Engineer: A tryptophan in a loop, with another on the helix just before it, marks this site on a Paenibacillus N-acetyltransferase. We have a 65-residue minibinder against it.

Target: MIHTYPVGEADSQFLYELYVSTRWEEVRSWGWEETMIHPFLKLQWTAQQHSYSHQYPGAEHLILAYDEQKVGQALVARSGSSLSLVDLSMLPAWRNRGLGTLFIQELQAEATAESIPIRLSVLQNNRALRLYERLGFRHKAYNGLHIQMEWSSLPTK

Starting binder: SSSRSRYRRALRRLGRAIVAFGKKLYRPLFGSGNDDDDTPAERQLKMKQIRAFLQTVRYFLEAQQ

Modelled complex:
Amino acid sequence: MIHTYPVGEADSQFLYELYVSTRWEEVRSWGWEETMIHPFLKLQWTAQQHSYSHQYPGAEHLILAYDEQKVGQALVARSGSSLSLVDLSMLPAWRNRGLGTLFIQELQAEATAESIPIRLSVLQNNRALRLYERLGFRHKAYNGLHIQMEWSSLPTK
Amino acid sequence: SSSRSRYRRALRRLGRAIVAFGKKLYRPLFGSGNDDDDTPAERQLKMKQIRAFLQTVRYFLEAQQ
């Protein structure tokens, strides 16, 4: 059974380890020794968390759990006129098992109840792009690196 | 208040750590007069490292506004 709960102080180590797991293979390919990789990932993660806190004050930071095991995290910002899925990540061992789908479908139910869209930004080469497309997110813009996507329950042509 | 003070101290520590990391990055990337000897693949990796470091700096600056 998948469920979510708000991030607390006890989750900090999990969140960092999750971040490392999402970045390790890419960063390792840049030719750094591990003595450079670990400090870099710590700095980038720390800076990203401060940036998100500043850009999205009041955003809901959630642990995703399956059968009492932490499997991922999400950051959701609500503006009254839209939901933004600012960040979503899963441990590699838990990807491709439908857990991301279940989480996003819960957001879609909330957005439908409030009659607001869901928005997100995804790198064009991110595998999650196909998931978002299958769930009905549409491309709205492209800035040369990220695709801006939106989902709405309202009928379109 | 103590929470605002803690936040500002955390940002200053982060800034110092970013500068220290940049110094470590600079020496392998720019510390020899033979940078012209890089293969195209080596240049690509150096550019990825520089871009990644600049993204860290961007996050830091965003956190201060």

How do they fit together?

Analyst: Two binder helices lie against the target, from its Trp30 and Trp32 to the helix carrying its Leu43, Gln44, His50 and Gln55. All structures and binding effects here come from computation, not measurement. The best design so far is the reference for each mutation.

Engineer: Is binding preserved with arginine in place of the binder's Tyr7?

Analyst: Preserved and improved, in the prediction. On the first helix, Tyr7 packs against the target's His50, whereas arginine only grazes His50 and His54. The contacts don't explain the gain, but this design becomes the reference.

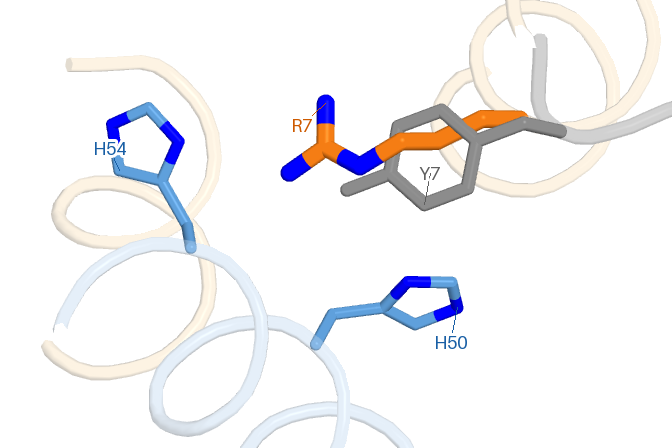
Arginine in place of Tyr7 near target His50 and His54, with the old side chain gray, the new one orange and target residues blue. These views use one predicted model apiece and draw its polar contacts as dashes; the text follows the consensus of the predictions, so the two can differ.

Engineer: Does arginine in place of Tyr59 raise, lower or preserve binding?

Analyst: It lowers predicted binding sharply. From the second helix, tyrosine rests on the target's Gln44, Ala47, Gln48 and Ser51 and hydrogen-bonds to Gln48. With arginine, no reliable bound arrangement emerges. A flexible, charged chain probably cannot substitute for a flat ring on this uncharged patch.

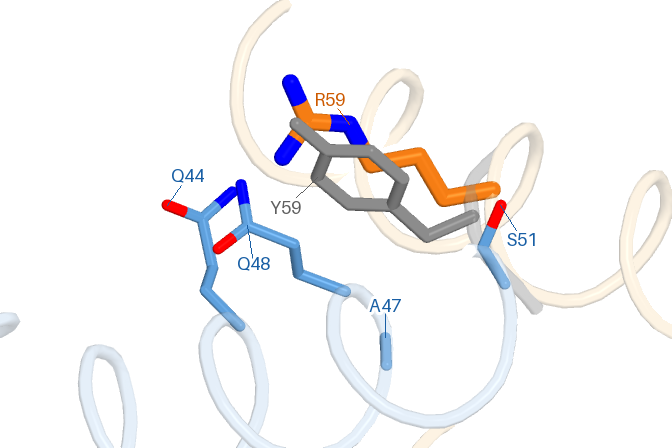
Arginine in place of Tyr59, with target Gln44, Ala47, Gln48 and Ser51.

Engineer: Is phenylalanine in place of Leu45 an upgrade?

Analyst: No, it's a predicted sideways move. This second-helix leucine already lies against the target's Trp30. The ring keeps that contact and reaches Ser29 too, without evident benefit, so leucine stays.

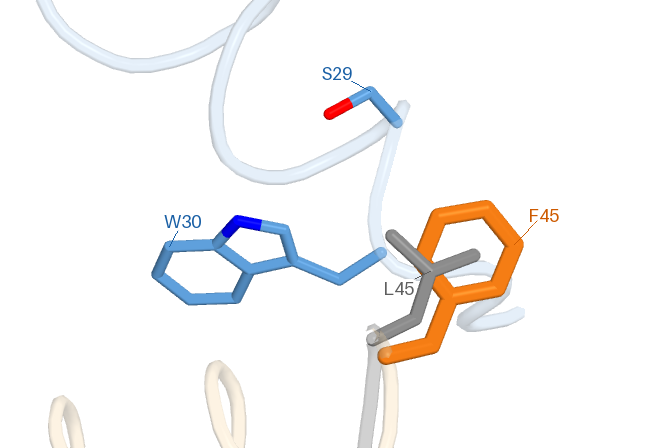
Phenylalanine in place of Leu45, beside target Ser29 and Trp30.

Engineer: With methionine in place of Ile18, does the binder hold on as well as before?

Analyst: No, it's expected to hold on less well. Ile18, on the first helix, just brushes the target's Leu43, while methionine packs against it. Closer contact doesn't account for a loss, though immobilizing a more flexible side chain may carry a cost.

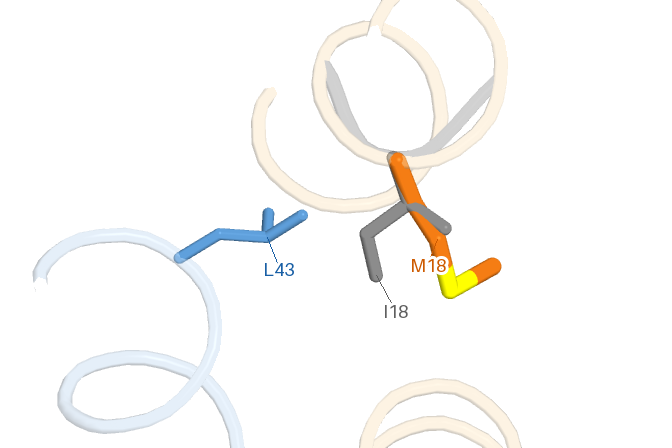
Methionine in place of Ile18, beside target Leu43.

Engineer: How does valine in place of Phe21 change affinity?

Analyst: It probably lowers it, by a large computed margin. This first-helix ring spans the target's Trp32, Met36, Pro39, Phe40 and Leu43. Valine reaches only Leu43, and although the binder's Ile18 now settles there too, valine seems too small to cover this hydrophobic surface.

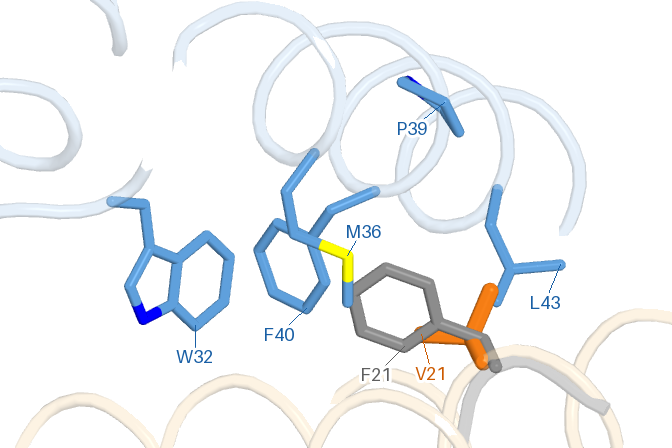
Valine in place of Phe21, with target Trp32, Met36, Pro39, Phe40 and Leu43.

Engineer: Does tyrosine in place of Leu45 impair binding?

Analyst: No, predicted binding is left intact. Tyrosine leans on the target's Trp30 as leucine does, and its hydroxyl finds no partner across the interface. The reference is unchanged.

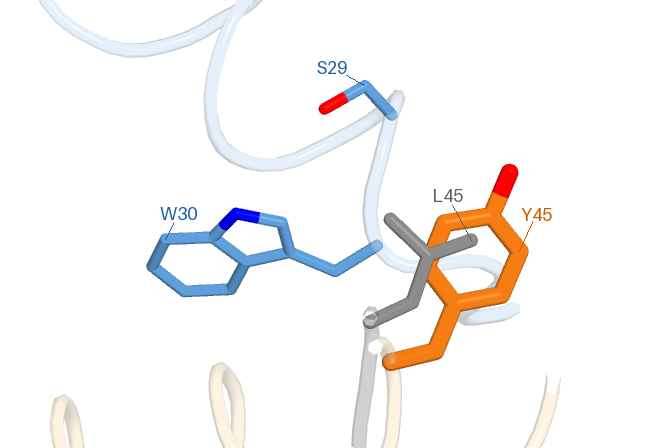
Tyrosine in place of Leu45, near target Ser29 and Trp30.

Engineer: Is binding preserved with proline in place of Glu62?

Analyst: No, the prediction has it greatly reduced. Late in the second helix, Glu62 hydrogen-bonds to the target's Ser51 and Gln55. The proline design has no dependable placement on the target. Proline cannot make those side-chain bonds and lacks the backbone NH a helix uses, so both losses may matter.

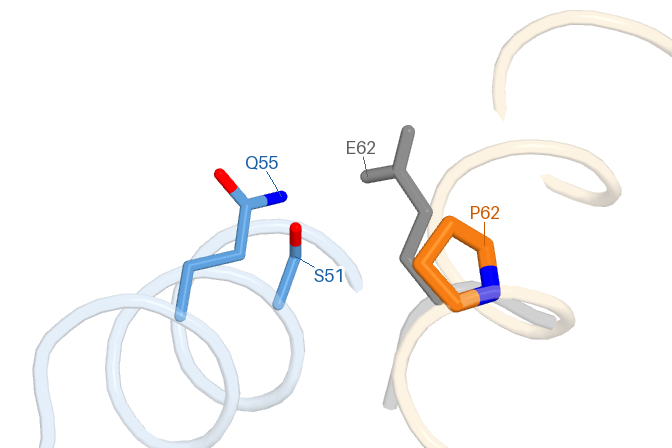
Proline in place of Glu62, with target Ser51 and Gln55.

Engineer: Does tryptophan in place of Tyr59 raise, lower or preserve binding?

Analyst: It raises predicted binding. Tryptophan covers the same target residues, Gln44, Ala47, Gln48 and Ser51, without the hydrogen bond to Gln48. The binder's Glu62 now also packs against Gln55, while its Gln49 loses a bond to the backbone of Trp30. The broader ring plausibly outweighs the lost bonds, and this is the new reference.

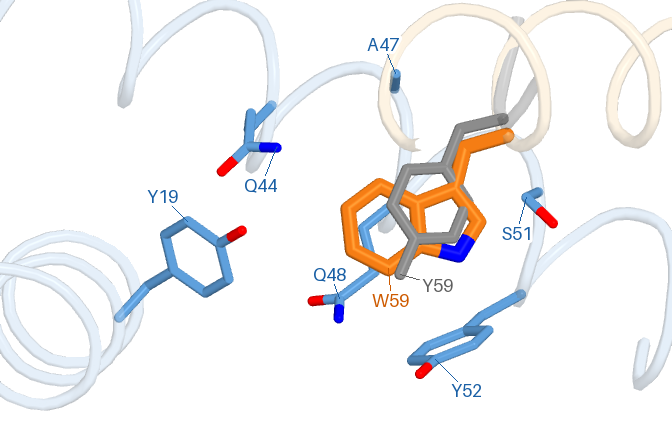
Tryptophan in place of Tyr59, with target Tyr19, Gln44, Ala47, Gln48, Ser51 and Tyr52.

Engineer: Is glutamine in place of Glu62 an upgrade?

Analyst: No, the two are computed to be about level. Glutamine keeps the hydrogen bonds to the target's Ser51 and Gln55, along with the packing on Gln55. The negative charge appears dispensable, though glutamate stays.

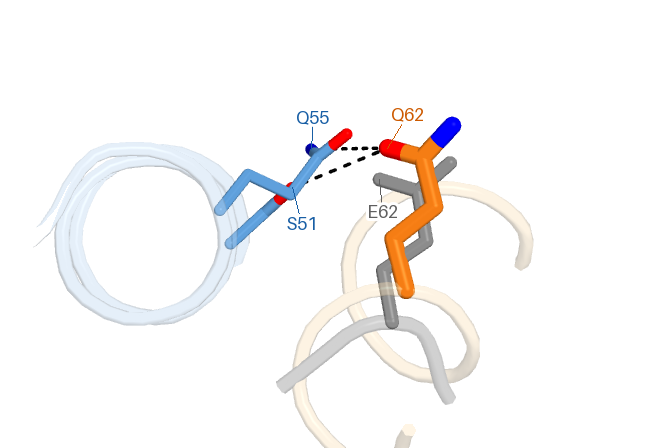
Glutamine in place of Glu62, beside target Ser51 and Gln55.

Engineer: With proline in place of Lys48, does the binder hold on as well?

Analyst: No, its modelled hold is weaker. Both residues touch the target's Trp30, but with proline the binder's Leu45 comes away from that ring, while its Leu25 picks up the target's Met36. Proline may distort the second helix.

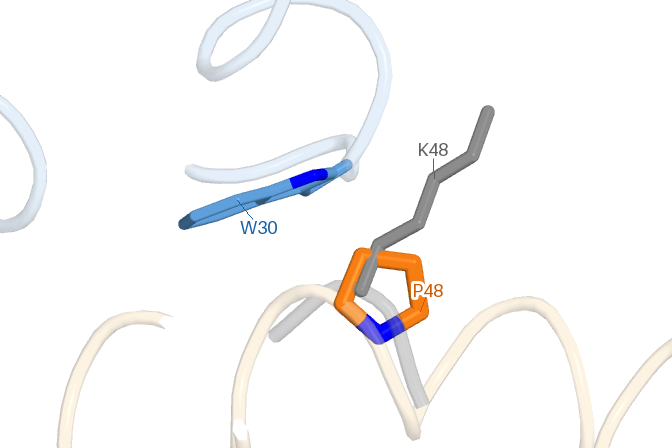
Proline in place of Lys48, beside target Trp30.

Engineer: How does proline in place of Glu62 change affinity now that Trp59 is present?

Analyst: It probably lowers it, again steeply. Glutamate's bonds to the target's Ser51 and Gln55 and its packing on Gln55 give way to a complex that cannot be modelled with confidence. The larger ring nearby offers no rescue.

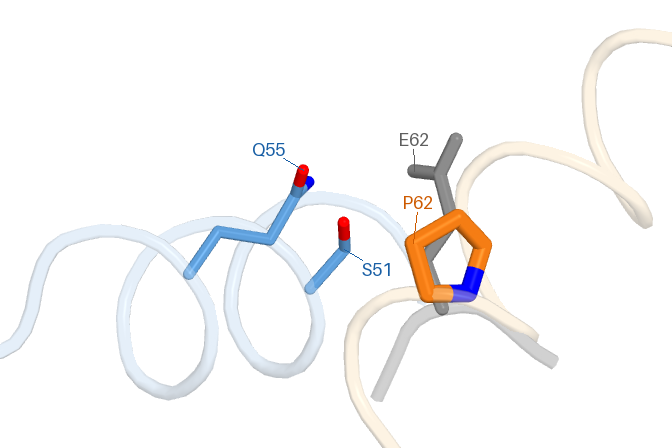
Proline in place of Glu62, laid onto the earlier design's pose, with target Ser51 and Gln55.

Engineer: Does leucine in place of Trp59 impair binding?

Analyst: Yes, predicted binding is impaired. Leucine keeps the target's Ala47, Gln48 and Ser51 but misses Gln44. The binder's Thr56 and Glu62 also stop packing on Gln44 and Gln55, respectively. Its Phe21 gains Pro39, its Lys24 gains Met36 and its Gln49 regains the Trp30 backbone bond, yet these don't compensate. Position 59 seems to need a broad ring, beyond simple hydrophobicity.

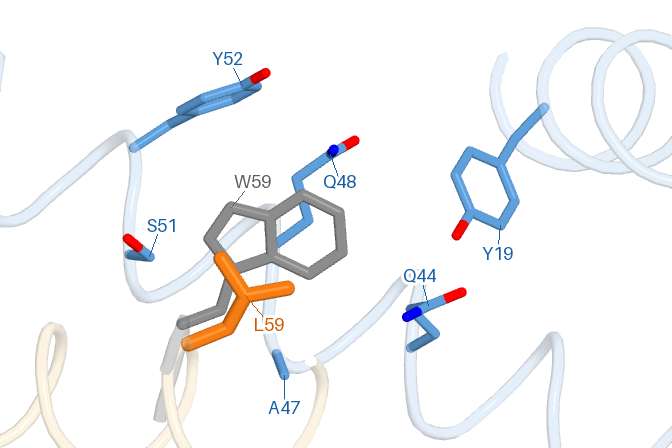
Leucine in place of Trp59, with target Tyr19, Gln44, Ala47, Gln48, Ser51 and Tyr52.

Engineer: Is binding preserved with tyrosine in place of Pro28?

Analyst: Yes, and it's predicted to improve. This first-helix proline has no lasting contact with the target, whereas tyrosine reaches Trp32 and Met36. That likely extends the hydrophobic cover Phe21 provides, and removing proline may also steady the helix. This design becomes the reference.

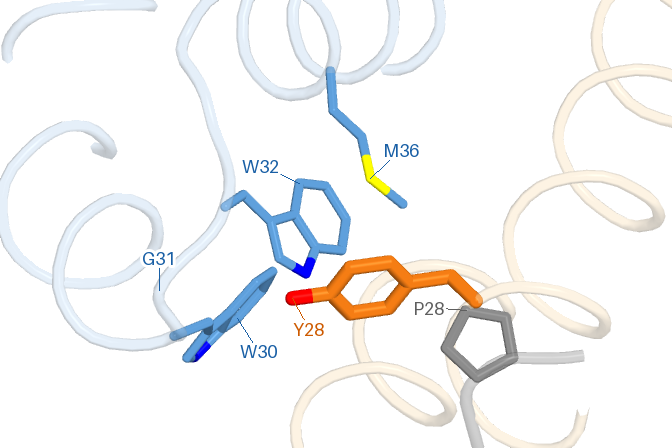
Tyrosine in place of Pro28, with target Trp30, Gly31, Trp32 and Met36.

Engineer: Does glutamine in place of Arg7 raise, lower or preserve binding?

Analyst: It preserves computed binding. In this reference, arginine skims the target's His50, Ser53 and His54, and glutamine skims only His50. Neither the charge nor those glancing contacts seem to matter much. Arginine remains.

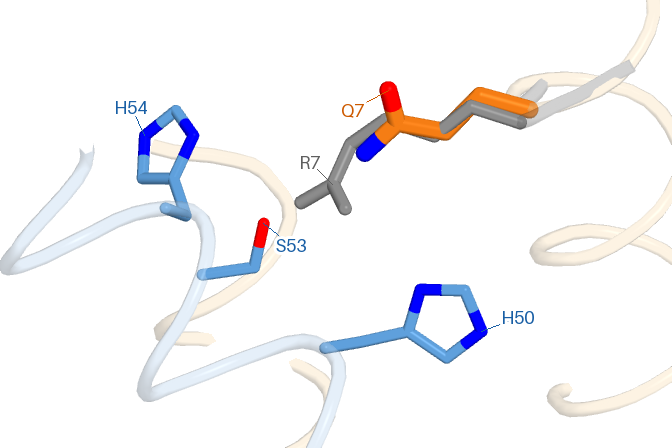
Glutamine in place of Arg7, near target His50, Ser53 and His54.

Engineer: Is glutamine in place of Leu45 an upgrade?

Analyst: No, it's expected to be another sideways move. Glutamine trades packing on the target's Trp30 for a hydrogen bond to the backbone of Ser29. With two aromatics and an amide all matching leucine, the position looks permissive, and we keep leucine.

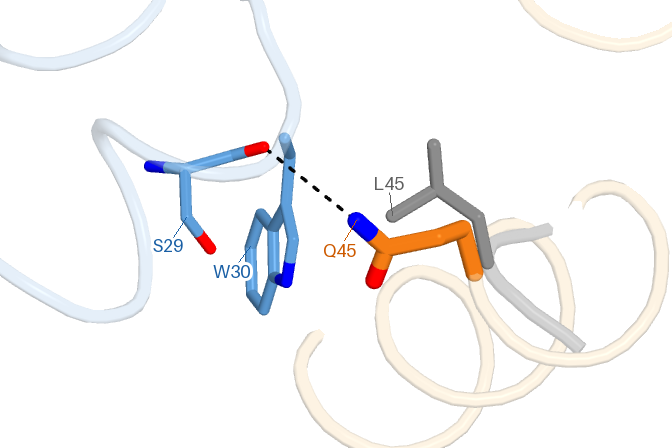
Glutamine in place of Leu45, beside target Ser29 and Trp30.

Engineer: With aspartate in place of Ala52, does the binder hold on as well?

Analyst: Yes, about as well in the model. On the second helix, alanine touches the target's Trp30 and bonds to Gln44 through its backbone. Aspartate keeps both, adding contact with Phe40, another hydrogen bond to Gln44 and a salt bridge to Arg23. It also nears the target's negative Glu26, and that repulsion, plus the cost of shedding water, may cancel the gains. Alanine stays.

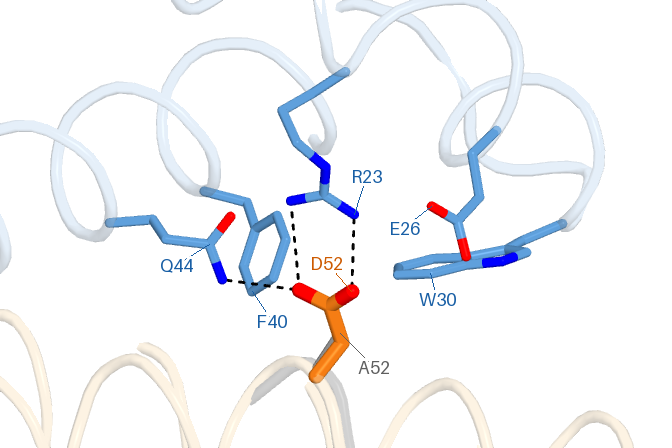
Aspartate in place of Ala52, with target Arg23, Glu26, Trp30, Phe40 and Gln44.

Engineer: How does leucine in place of Arg7 change affinity?

Analyst: It probably leaves it unchanged. Of arginine's light contacts with the target's His50, Ser53 and His54, leucine keeps only the first. Since glutamine and leucine both match arginine, the earlier gain may owe more to removing tyrosine. Arginine is retained.

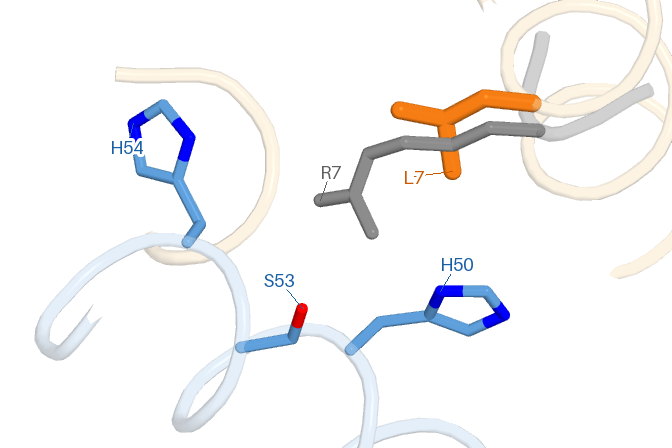
Leucine in place of Arg7, near target His50, Ser53 and His54.

Engineer: Does serine in place of Ala52 impair binding?

Analyst: No, modelled binding stays much the same. Serine keeps alanine's contacts and adds hydrogen bonds to the target's Arg23 and Gln44, while the binder's Thr56 slips off Leu43. As with aspartate, the new polar bonds may do little more than replace bonds to water. The reference stands.

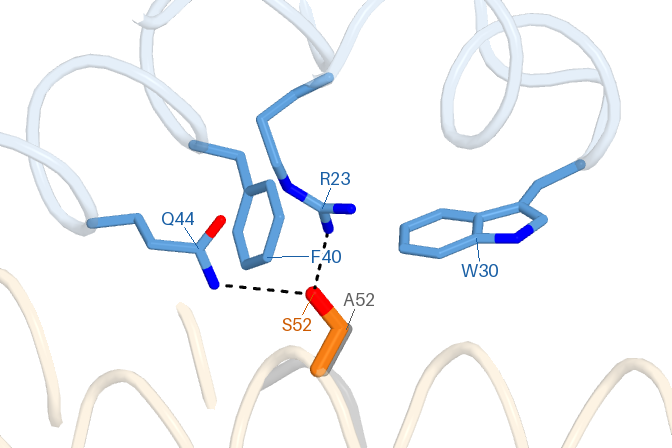
Serine in place of Ala52, with target Arg23, Trp30, Phe40 and Gln44.

Engineer: Which design comes out best overall?

Analyst: The one with arginine in place of Tyr7, tyrosine in place of Pro28 and tryptophan in place of Tyr59. It is predicted to bind far better than the start, with a confidently modelled interface.

Final binder: SSSRSRRRRALRRLGRAIVAFGKKLYRYLFGSGNDDDDTPAERQLKMKQIRAFLQTVRWFLEAQQ

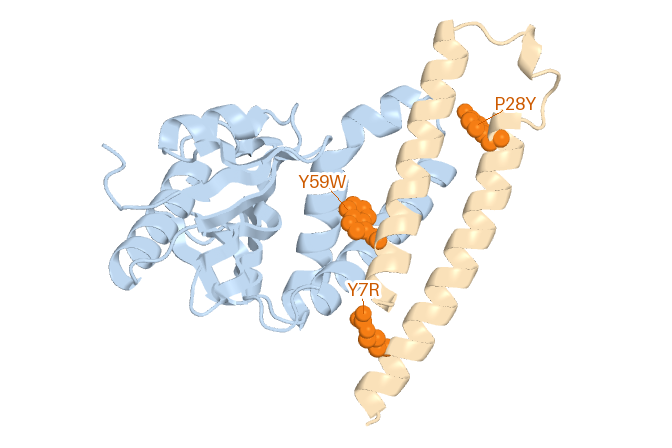
The final complex, with the target pale blue, the binder pale orange and side chains that differ from the start as orange spheres.

Engineer: What does this target want from a binder?

Analyst: The predictions favor aromatic cover on two patches. The binder's Phe21 and Tyr28 cover the hydrophobic surface around the target's Trp32 and Met36, and its Trp59 lies across Gln44, Ala47, Gln48 and Ser51. At binder position 62, they favor glutamate or glutamine bonding to the target's Ser51 and Gln55. The binder's Leu11, Leu14, Leu25, Phe53 and Ala63 add packing, and its Gln49 and Thr56 hydrogen-bond to the target's Trp32 and Gln44, though none of these is varied here.

Binder positions 45 and 52 tolerate every substitution tried, and position 7 accepts arginine, glutamine or leucine alike, with tyrosine less favored. The predictions argue against valine at 21, arginine or leucine at 59, methionine at 18, and proline at 48 or 62 in the second helix.